# A nanobody against a Neisseria nuclease

Target, a Neisseria nuclease: MLTRSAALTALLALTACIDPANHTPQAGWETQQSRPVAHSVYQAAVVGVSDGDTIRVTDLHGQKHKIRMAYIDAPELQQTHGEASRKALAALLEGQSVEVAVFERDRYRREVAQVKLNGRDVNLIQLENGHAWHYVSIARKKQRKADYQAYGSAESSARSERRGLWHAKKPQAPWEFRHEQRQNAQ

Starting nanobody (VHH): QVQLAESGGGLVQAGGSLRLSCAASGRSFSDLNMGWFRQAPGKERDFVAGISRSGDDTYYADSVKGRFTITRDNYKNTLYLQMDSLKPEDTAVYYCKGSYWDPSRNTYIAVWGQGTLVTVSS

Here is the predicted structure of the unmutated complex.
């Protein structure tokens, strides 16, 4: 049994990522109000990395937050490449001061957010290095169009260069893995 | 690329103090978020303290809050950890960590120092 409740937690986390909050559509040829404006932006230290798309931070007031990195989906810890994805993110972020731009909160009290280190989008870096999938089913509806294109290009580049998880010929998507775990639960 | 070198470790009695330094060379220190970590024998490496690039924001593990102080001097390219009221459980190899952006690889490169041993005796 490889499911230390990771499948259950990951399944619930992904479902909650579709709940929008506090978003104003921008004008122009962008046609959807699926482009959320960050609800809040704050500085925090990364005190732990739970998996390749989930971190724990402490803000300047000492308050702890659980962050789900928006629009990406990393392999589950028990999935192939899952621990490698977590370790790569920990190498970048653990102990670092980051900017957290929160788009919404999910039903499990996690903040769905973009995480920046020194002005660079770490959600995007996880895609570029082959440590996560672009979560297209949600991103197509909600992600800002320029970011959607950048995230898609980063994933495509990682796939063509066979980086990280893309070294496997037929890698399993985390949502497929979670579906299998749900079928096998009980 | 950046290189980090820790110094200031040693043997100290419980209740004593030490000041660790981490000297950076090779790249602008002010571009780095920096932190201190430690690894006790038989344990995984743990976060100790972190500091923003400007030095204005500091963060501490619960186990050291109120006893340790992280600072940085961006003119001297040096990170510091002042450790007061030391306890035997603070015995560990202490590492500094930073990261820098590598435009040719389009990613961050993490760097660690070699570590400096701190031993706190009863």
């Amino acid at each position: 049994m490889l499911t230390r409740s990771a499948a259950l937690t990951a399944l619930l986390a992904l479902t909650a990522c579709i709940d929008p909050a506090n978003h104003t559509p921008q004008a122009g040829w962008e046609t959807q109000q699926s482009r959320p404006v960050a609800h809040s932006v704050y500085q925090a230290a990364v005190v732990g990395v739970s998996d390749g798309d989930t971190i724990r931070v402490t803000d300047l007031h000492g308050q702890k937050h659980k962050i789900r990195m928006a629009y990406i989906d990393a392999p589950e810890l028990q999935q192939t490449h899952g621990e490698a994805s977590r370790k790569a993110l920990a190498a970048l972020l653990e102990g670092q001061s980051v900017e957290v731009a929160v788009f919404e909160r999910d039903r499990y009290r996690r903040e769905v957010a973009q995480v920046k280190l020194n002005g660079r989008d770490v959600n995007l870096i996880q895609l570029e290095n082959g440590h996560a999938w672009h979560y297209v089913s949600i991103a197509r509806k909600k992600q800002r169009k320029a970011d959607y294109q950048a995230y898609g290009s980063a994933e495509s580049s990682a796939r063509s260069e066979r980086r990280g998880l893309w070294h496997a010929k037929k890698p399993q998507a985390p949502w497929e893995f979670r579906h299998e775990q749900r079928q096998n639960a009980q | 690329q950046v290189q980090l070198a820790e110094s200031g470790g040693g043997l100290v009695q419980a209740g004593g103090s030490l000041r660790l330094s981490c000297a950076a060379s090779g790249r602008s220190f002010s571009d780095l978020n920096m932190g201190w970590f430690r690894q006790a024998p038989g344990k995984e490496r743990d976060f100790v303290a972190g500091i923003s690039r400007s030095g204005d924001d500091t963060y501490y593990a619960d186990s050291v809050k109120g006893r340790f102080t992280i600072t940085r001097d961006n003119y001297k390219n040096t990170l510091y950890l002042q450790m007061d009221s030391l306890k035997p459980e603070d015995t560990a190899v202490y590492y500094c960590k930073g990261s820098y952006w590598d435009p040719s690889r389009n990613t961050y490169i993490a760097v660690w120092g070699q570590g400096t041993l701190v031993t706190v005796s009863s």

The site on the nuclease took in strand residues from Q43 to V47, around D59 and from G95 to S97, the loop at L117, N118 and R120, and helical patches around L92 and I125. The nanobody's CDR2 and framework covered the strands, while CDR3 reached the helices. Numbering is sequential along each chain rather than by an antibody scheme.

Every structure and outcome here was computationally predicted, and none was checked by experiment. Each mutant was compared with its parent, the best design up to that point, and every swap was in the nanobody.

## The strands and the N118 loop

The first mutant, Y59->L in CDR2, scored far below the parent and could not be placed reliably on the target. The tyrosine had lain across target A44, A45, D59, L60 and S97, hydrogen-bonding to the serine. Leucine has neither the broad ring nor the hydroxyl, and either loss could have mattered.

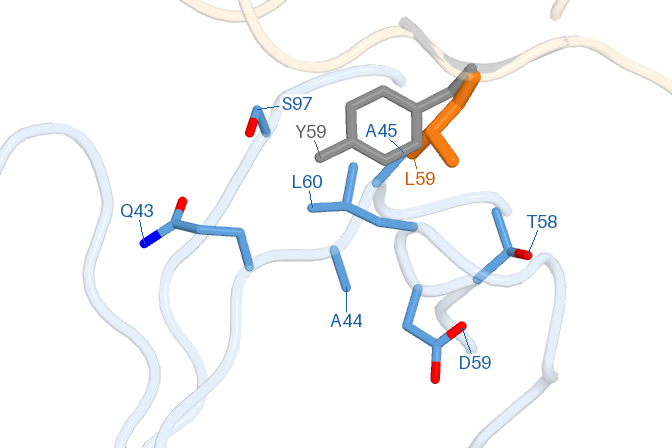
Y59->L overlaid on the parent's pose near target A44, A45, L60 and S97, with the old side chain gray, the new one orange and target residues blue. Dashes in these pictures mark polar contacts in a single prediction; the discussion ignores those that don't recur across predictions.

R53->Y, also in CDR2, was predicted to be severely damaging. The arginine had rested against target N118 and hydrogen-bonded to it, whereas the mutant had no dependable binding mode. A rigid ring may have been unable to follow the path of the flexible chain.

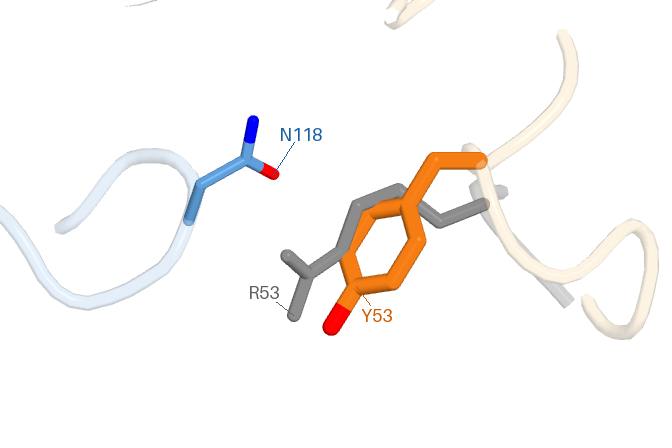
R53->Y beside target N118.

In CDR1, N33->V scored well below the parent, leaving the complex uncertain. The asparagine had bridged the target's S97 backbone and N118 through hydrogen bonds. Valine's side chain can make none, so those polar groups probably lost their partner.

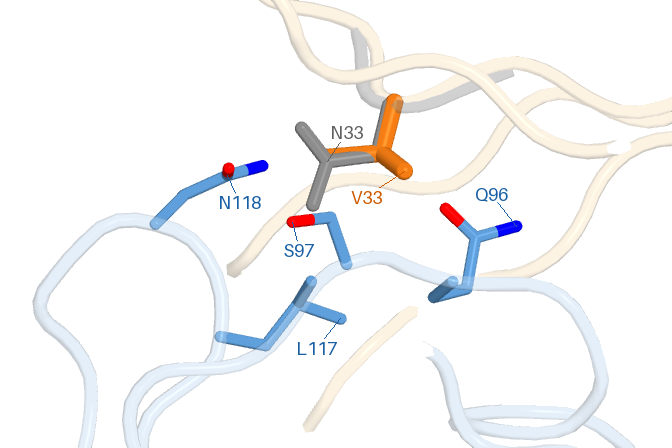
N33->V overlaid on the parent's pose, with target Q96, S97, L117 and N118.

## CDR3 and CDR2 around R120, I125 and S97

W101->D was predicted to be highly damaging, and no trustworthy pose emerged. This CDR3 tryptophan had leaned on target R120 and I125. An aspartate might in principle pair with the arginine, but it offers little to the isoleucine, which suggested that the patch needed a broad nonpolar surface.

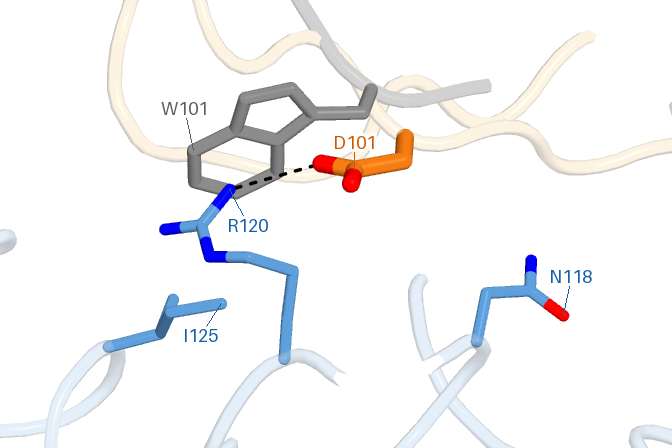
W101->D near target N118, R120 and I125.

The double mutant R53->S with T107->S scored far below the parent and lacked a convincing placement. Serine at 53 was presumably too short to lie against target N118. At 107 in CDR3, it kept a hydroxyl like the one that had bonded to target N129 but lost the methyl. The two effects could not be separated.

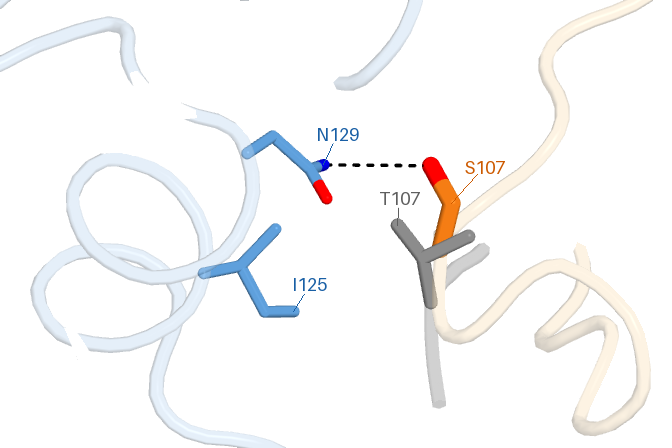
T107->S near target I125 and N129.

For S52->L in CDR2, the prediction was heavy damage, with the docking left unresolved. The serine had only grazed target S97, so lost contacts did not explain this. There may simply have been no room for a leucine.

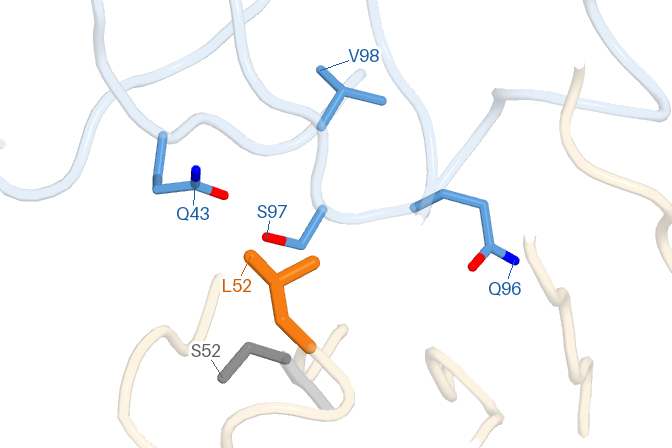
S52->L overlaid on the parent's pose, with target Q43, Q96, S97 and V98.

## Between L92 and Q96

S99->E in CDR3 scored a long way below the parent and gave no reliable complex. The serine had sat just within reach of target L92, Q96 and L117. Glutamate probably pushed a long, charged side chain between the leucines, where shedding water would be costly.

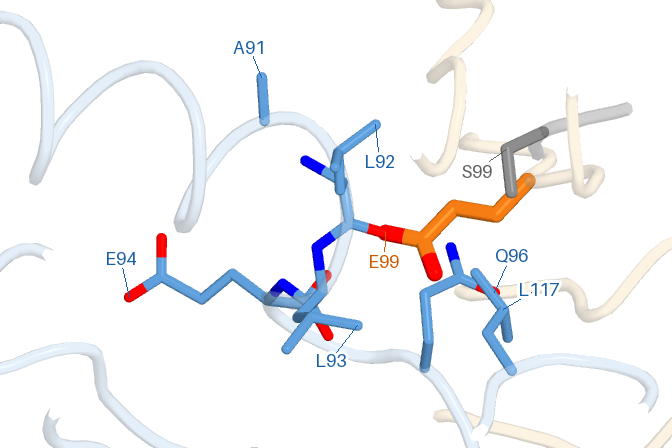
S99->E overlaid on the parent's pose, with target L92, E94, Q96 and L117.

S99->T was predicted to be advantageous. Where serine had made only marginal contact, threonine settled against target Q96 and hydrogen-bonded to it. The added methyl plausibly filled some space and helped orient the hydroxyl without adding charge. This mutant became the parent.

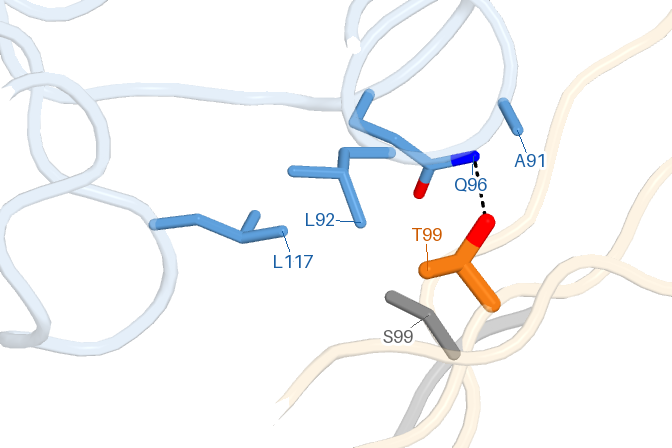
S99->T among target A91, L92, Q96 and L117.

## Along N118, L60 and the strands

R53->L scored above the new parent and was carried forward. Leucine gave up the hydrogen bond to target N118 but still rested against it, and nanobody Y59 gained contact with target Q43. That bond was evidently dispensable. Set beside the tyrosine mutant, this suggested that an aliphatic chain was the useful part of the arginine.

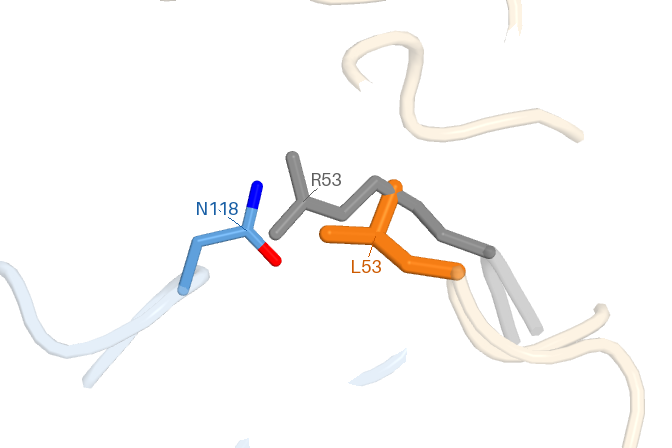
R53->L beside target N118.

D57->N in CDR2 was predicted to be damaging, so the aspartate stayed. Both side chains touched target L60, and nanobody T99 even gained packing against target Q96. The swap removed a negative charge at nearly constant shape, but the contacts did not account for the drop.

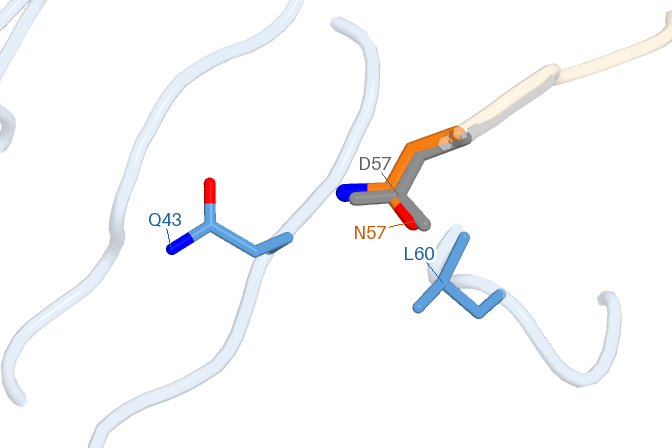
D57->N near target Q43 and L60.

Y59->V scored far below the parent. Tyrosine had spanned target Q43 to A45 and T58 to L60 while bonding to S97, but valine reached only A45. Nanobody F47 also lost target A45, and D57 lost L60, although N33 gained Q96. As with leucine, an aliphatic side chain seemed unable to cover this stretch of sheet.

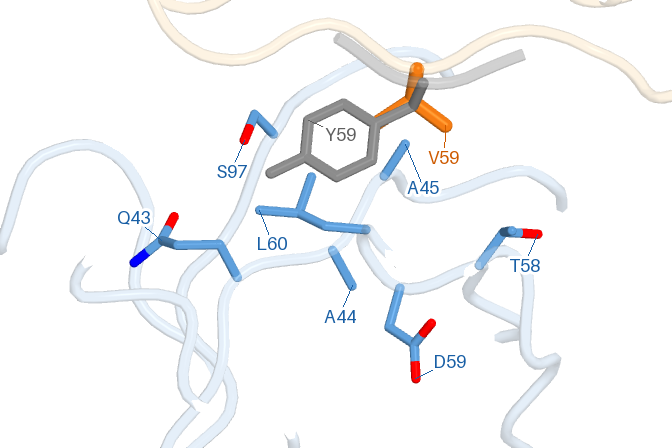
Y59->V with target Q43, A44, A45, T58, D59, L60 and S97.

M34->E in CDR1 was predicted to do serious damage. Old and new residues alike only brushed target G95 and Q96, yet nanobody L53 came away from target N118. This position usually points into an antibody domain's core, so a charge there may have unsettled the neighbouring loops.

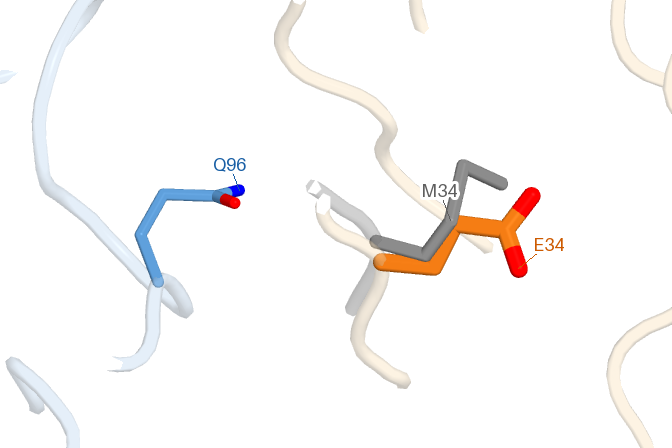
M34->E near target Q96.

With L53->E, the design scored much lower than its parent and had no credible pose. Leucine's contact with target N118 was traded for a carboxylate that could, in principle, accept a hydrogen bond from it. Since arginine and leucine had both served here, the negative charge or the shorter nonpolar stretch was the likely problem.

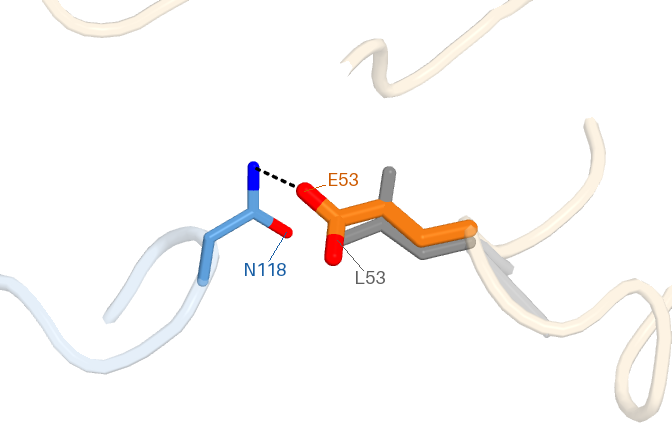
L53->E beside target N118.

G35->L in CDR1, together with S52->Y, was predicted to be strongly damaging. Both small residues had been at the limit of contact; now the leucine met target G95 and Q96, and the tyrosine met Q43. Nanobody N33 gained a hydrogen bond to target Q96, and Y59 bonded to the G95 and S97 backbone. However, nanobody F47, D57 and Y59 lost target V47, L60 and Q43, respectively. The combined bulk apparently shifted the interface, buying new contacts at the expense of established ones.

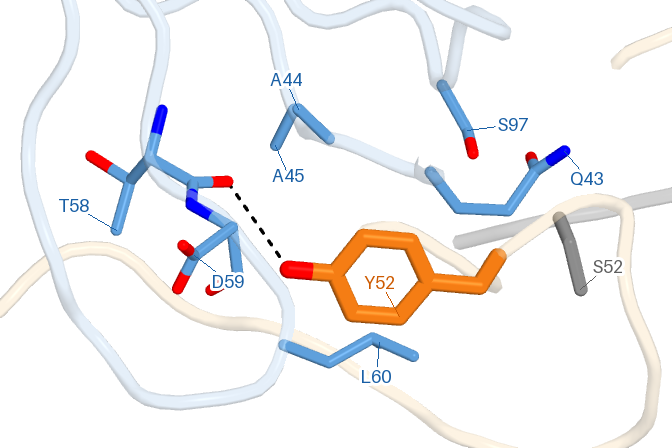
S52->Y with target Q43, A44, A45, L60 and S97.

## The L117 loop and its neighbours

Pairing I51->F in CDR2 with Y108->W in CDR3 scored far below the parent, and the binding mode became uncertain. I51 had hardly reached target S97, but Y108 had nestled among target L92, L117, R120 and I125 and hydrogen-bonded to the L117 backbone. Tryptophan is larger and lacks the hydroxyl, while phenylalanine may have crowded the nanobody's own core. Either could have been responsible.

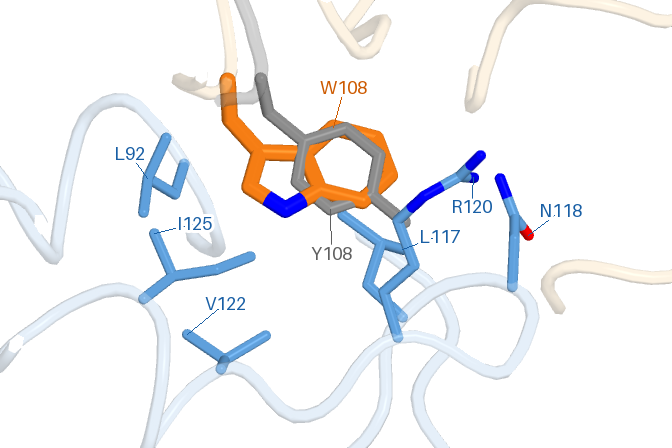
Y108->W overlaid on the parent's pose, with target L92, L117, R120 and I125.

D57->N combined with T99->N was predicted to be advantageous, and both swaps entered the parent. Position 57 still touched target L60. At 99, threonine's hydrogen bond to target Q96 gave way to one from asparagine to the L92 backbone, with the side chain lying against Q96. Nanobody Y108 also gained hydrogen bonds to target N118 and R120. Because D57->N alone had scored below the same parent, the gain probably came from N99 or from the combination, though T99->N was never tried by itself.

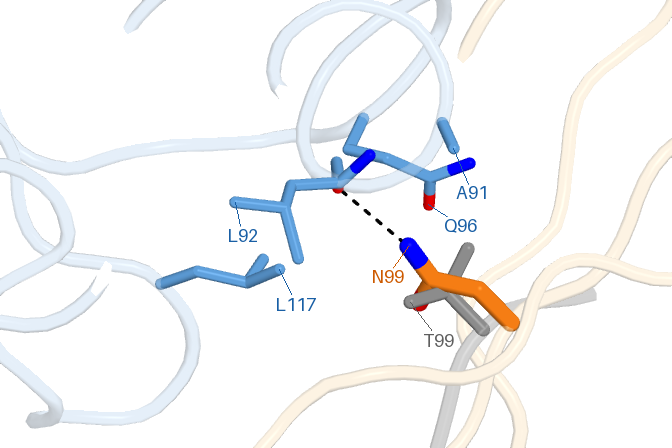
T99->N among target A91, L92, Q96 and L117.

N33->R with N99->I scored well below that parent. Arginine exchanged the hydrogen bond to target N118 for bonds to Q96 and the S97 backbone, and it touched L117. Isoleucine contacted Q96 and L117 but lost the bond to the L92 backbone. Elsewhere, nanobody F47 lost target A45, Y59 lost D59, and Y108 lost its bond to N118. The two side chains may have crowded the same region, but neither could be blamed individually.

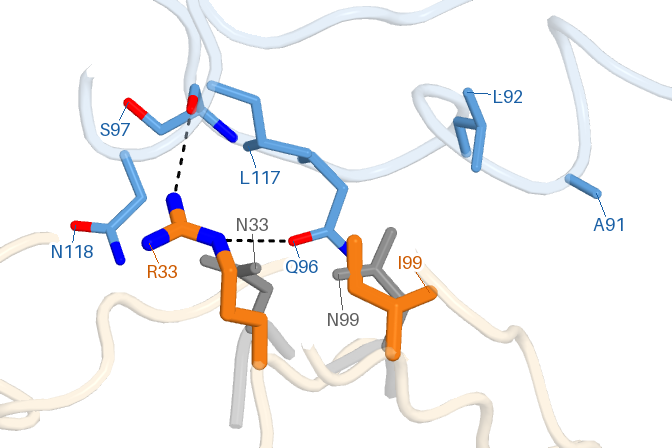
N33->R and N99->I with target L92, Q96, S97, L117 and N118.

W101->V with R105->Q, both in CDR3, was predicted to be very damaging and yielded no dependable complex. R105 had only skimmed target N129, whereas W101 had covered R120 and I125. Losing the indole was the likelier cause, given the aspartate result, although the swap at 105 could have contributed.

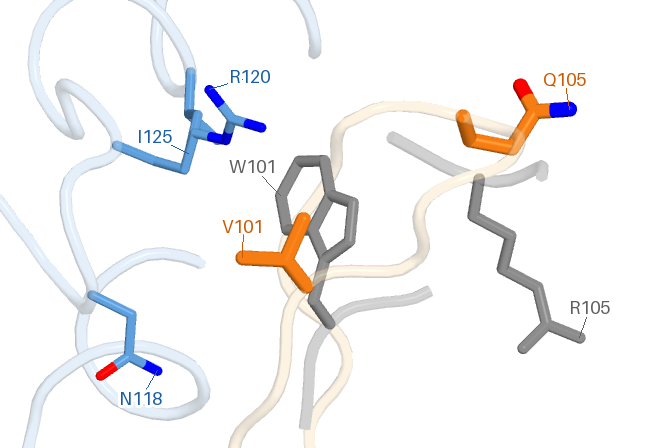
W101->V and R105->Q, with target N118, R120 and I125.

## The whole interface

The best design carried R53->L, D57->N and S99->N, the last reached by way of threonine. It scored far above the starting nanobody, and its interface was predicted with confidence.

Final sequence: QVQLAESGGGLVQAGGSLRLSCAASGRSFSDLNMGWFRQAPGKERDFVAGISLSGDNTYYADSVKGRFTITRDNYKNTLYLQMDSLKPEDTAVYYCKGNYWDPSRNTYIAVWGQGTLVTVSS

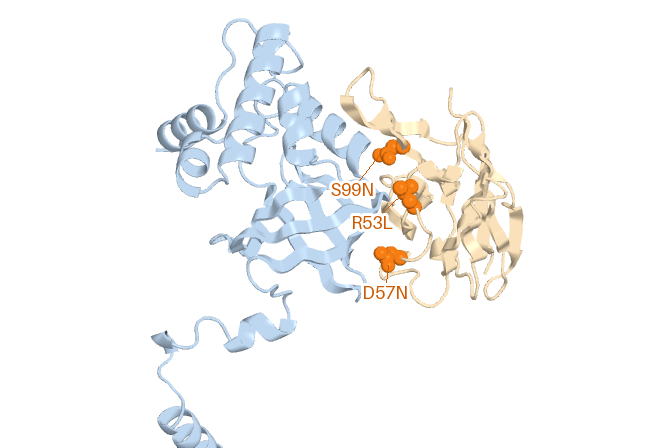
The final complex, with the target pale blue, the nanobody pale orange and side chains that differ from the start as orange spheres.

The predictions favored aromatic side chains over the broad patches: nanobody Y59 across the target's strands, W101 against R120 and I125, and Y108 among L92, L117 and R120. Between these they favored compact, neutral polar residues, with N33 bonding to target N118 and asparagine or threonine at 99 beside Q96. Leucine was preferred at 53, against N118, while asparagine at 57 came out ahead only alongside N99.

Other contacts persisted but were never varied. Nanobody F37 and F47 sat over target G95 and its surroundings, D62 formed a salt bridge with K64, K97 bonded to the backbone of A90, A91 and E94, and N106 bonded to E128.

The predictions disfavored shrinking the side chains at 59 or 101, placing valine at 33 or tyrosine at 53, adding bulk at or around 52, and putting glutamate at 34, 53 or 99. On this evidence, the target was best served by keeping the aromatic contacts intact and fitting modest, uncharged side chains between them.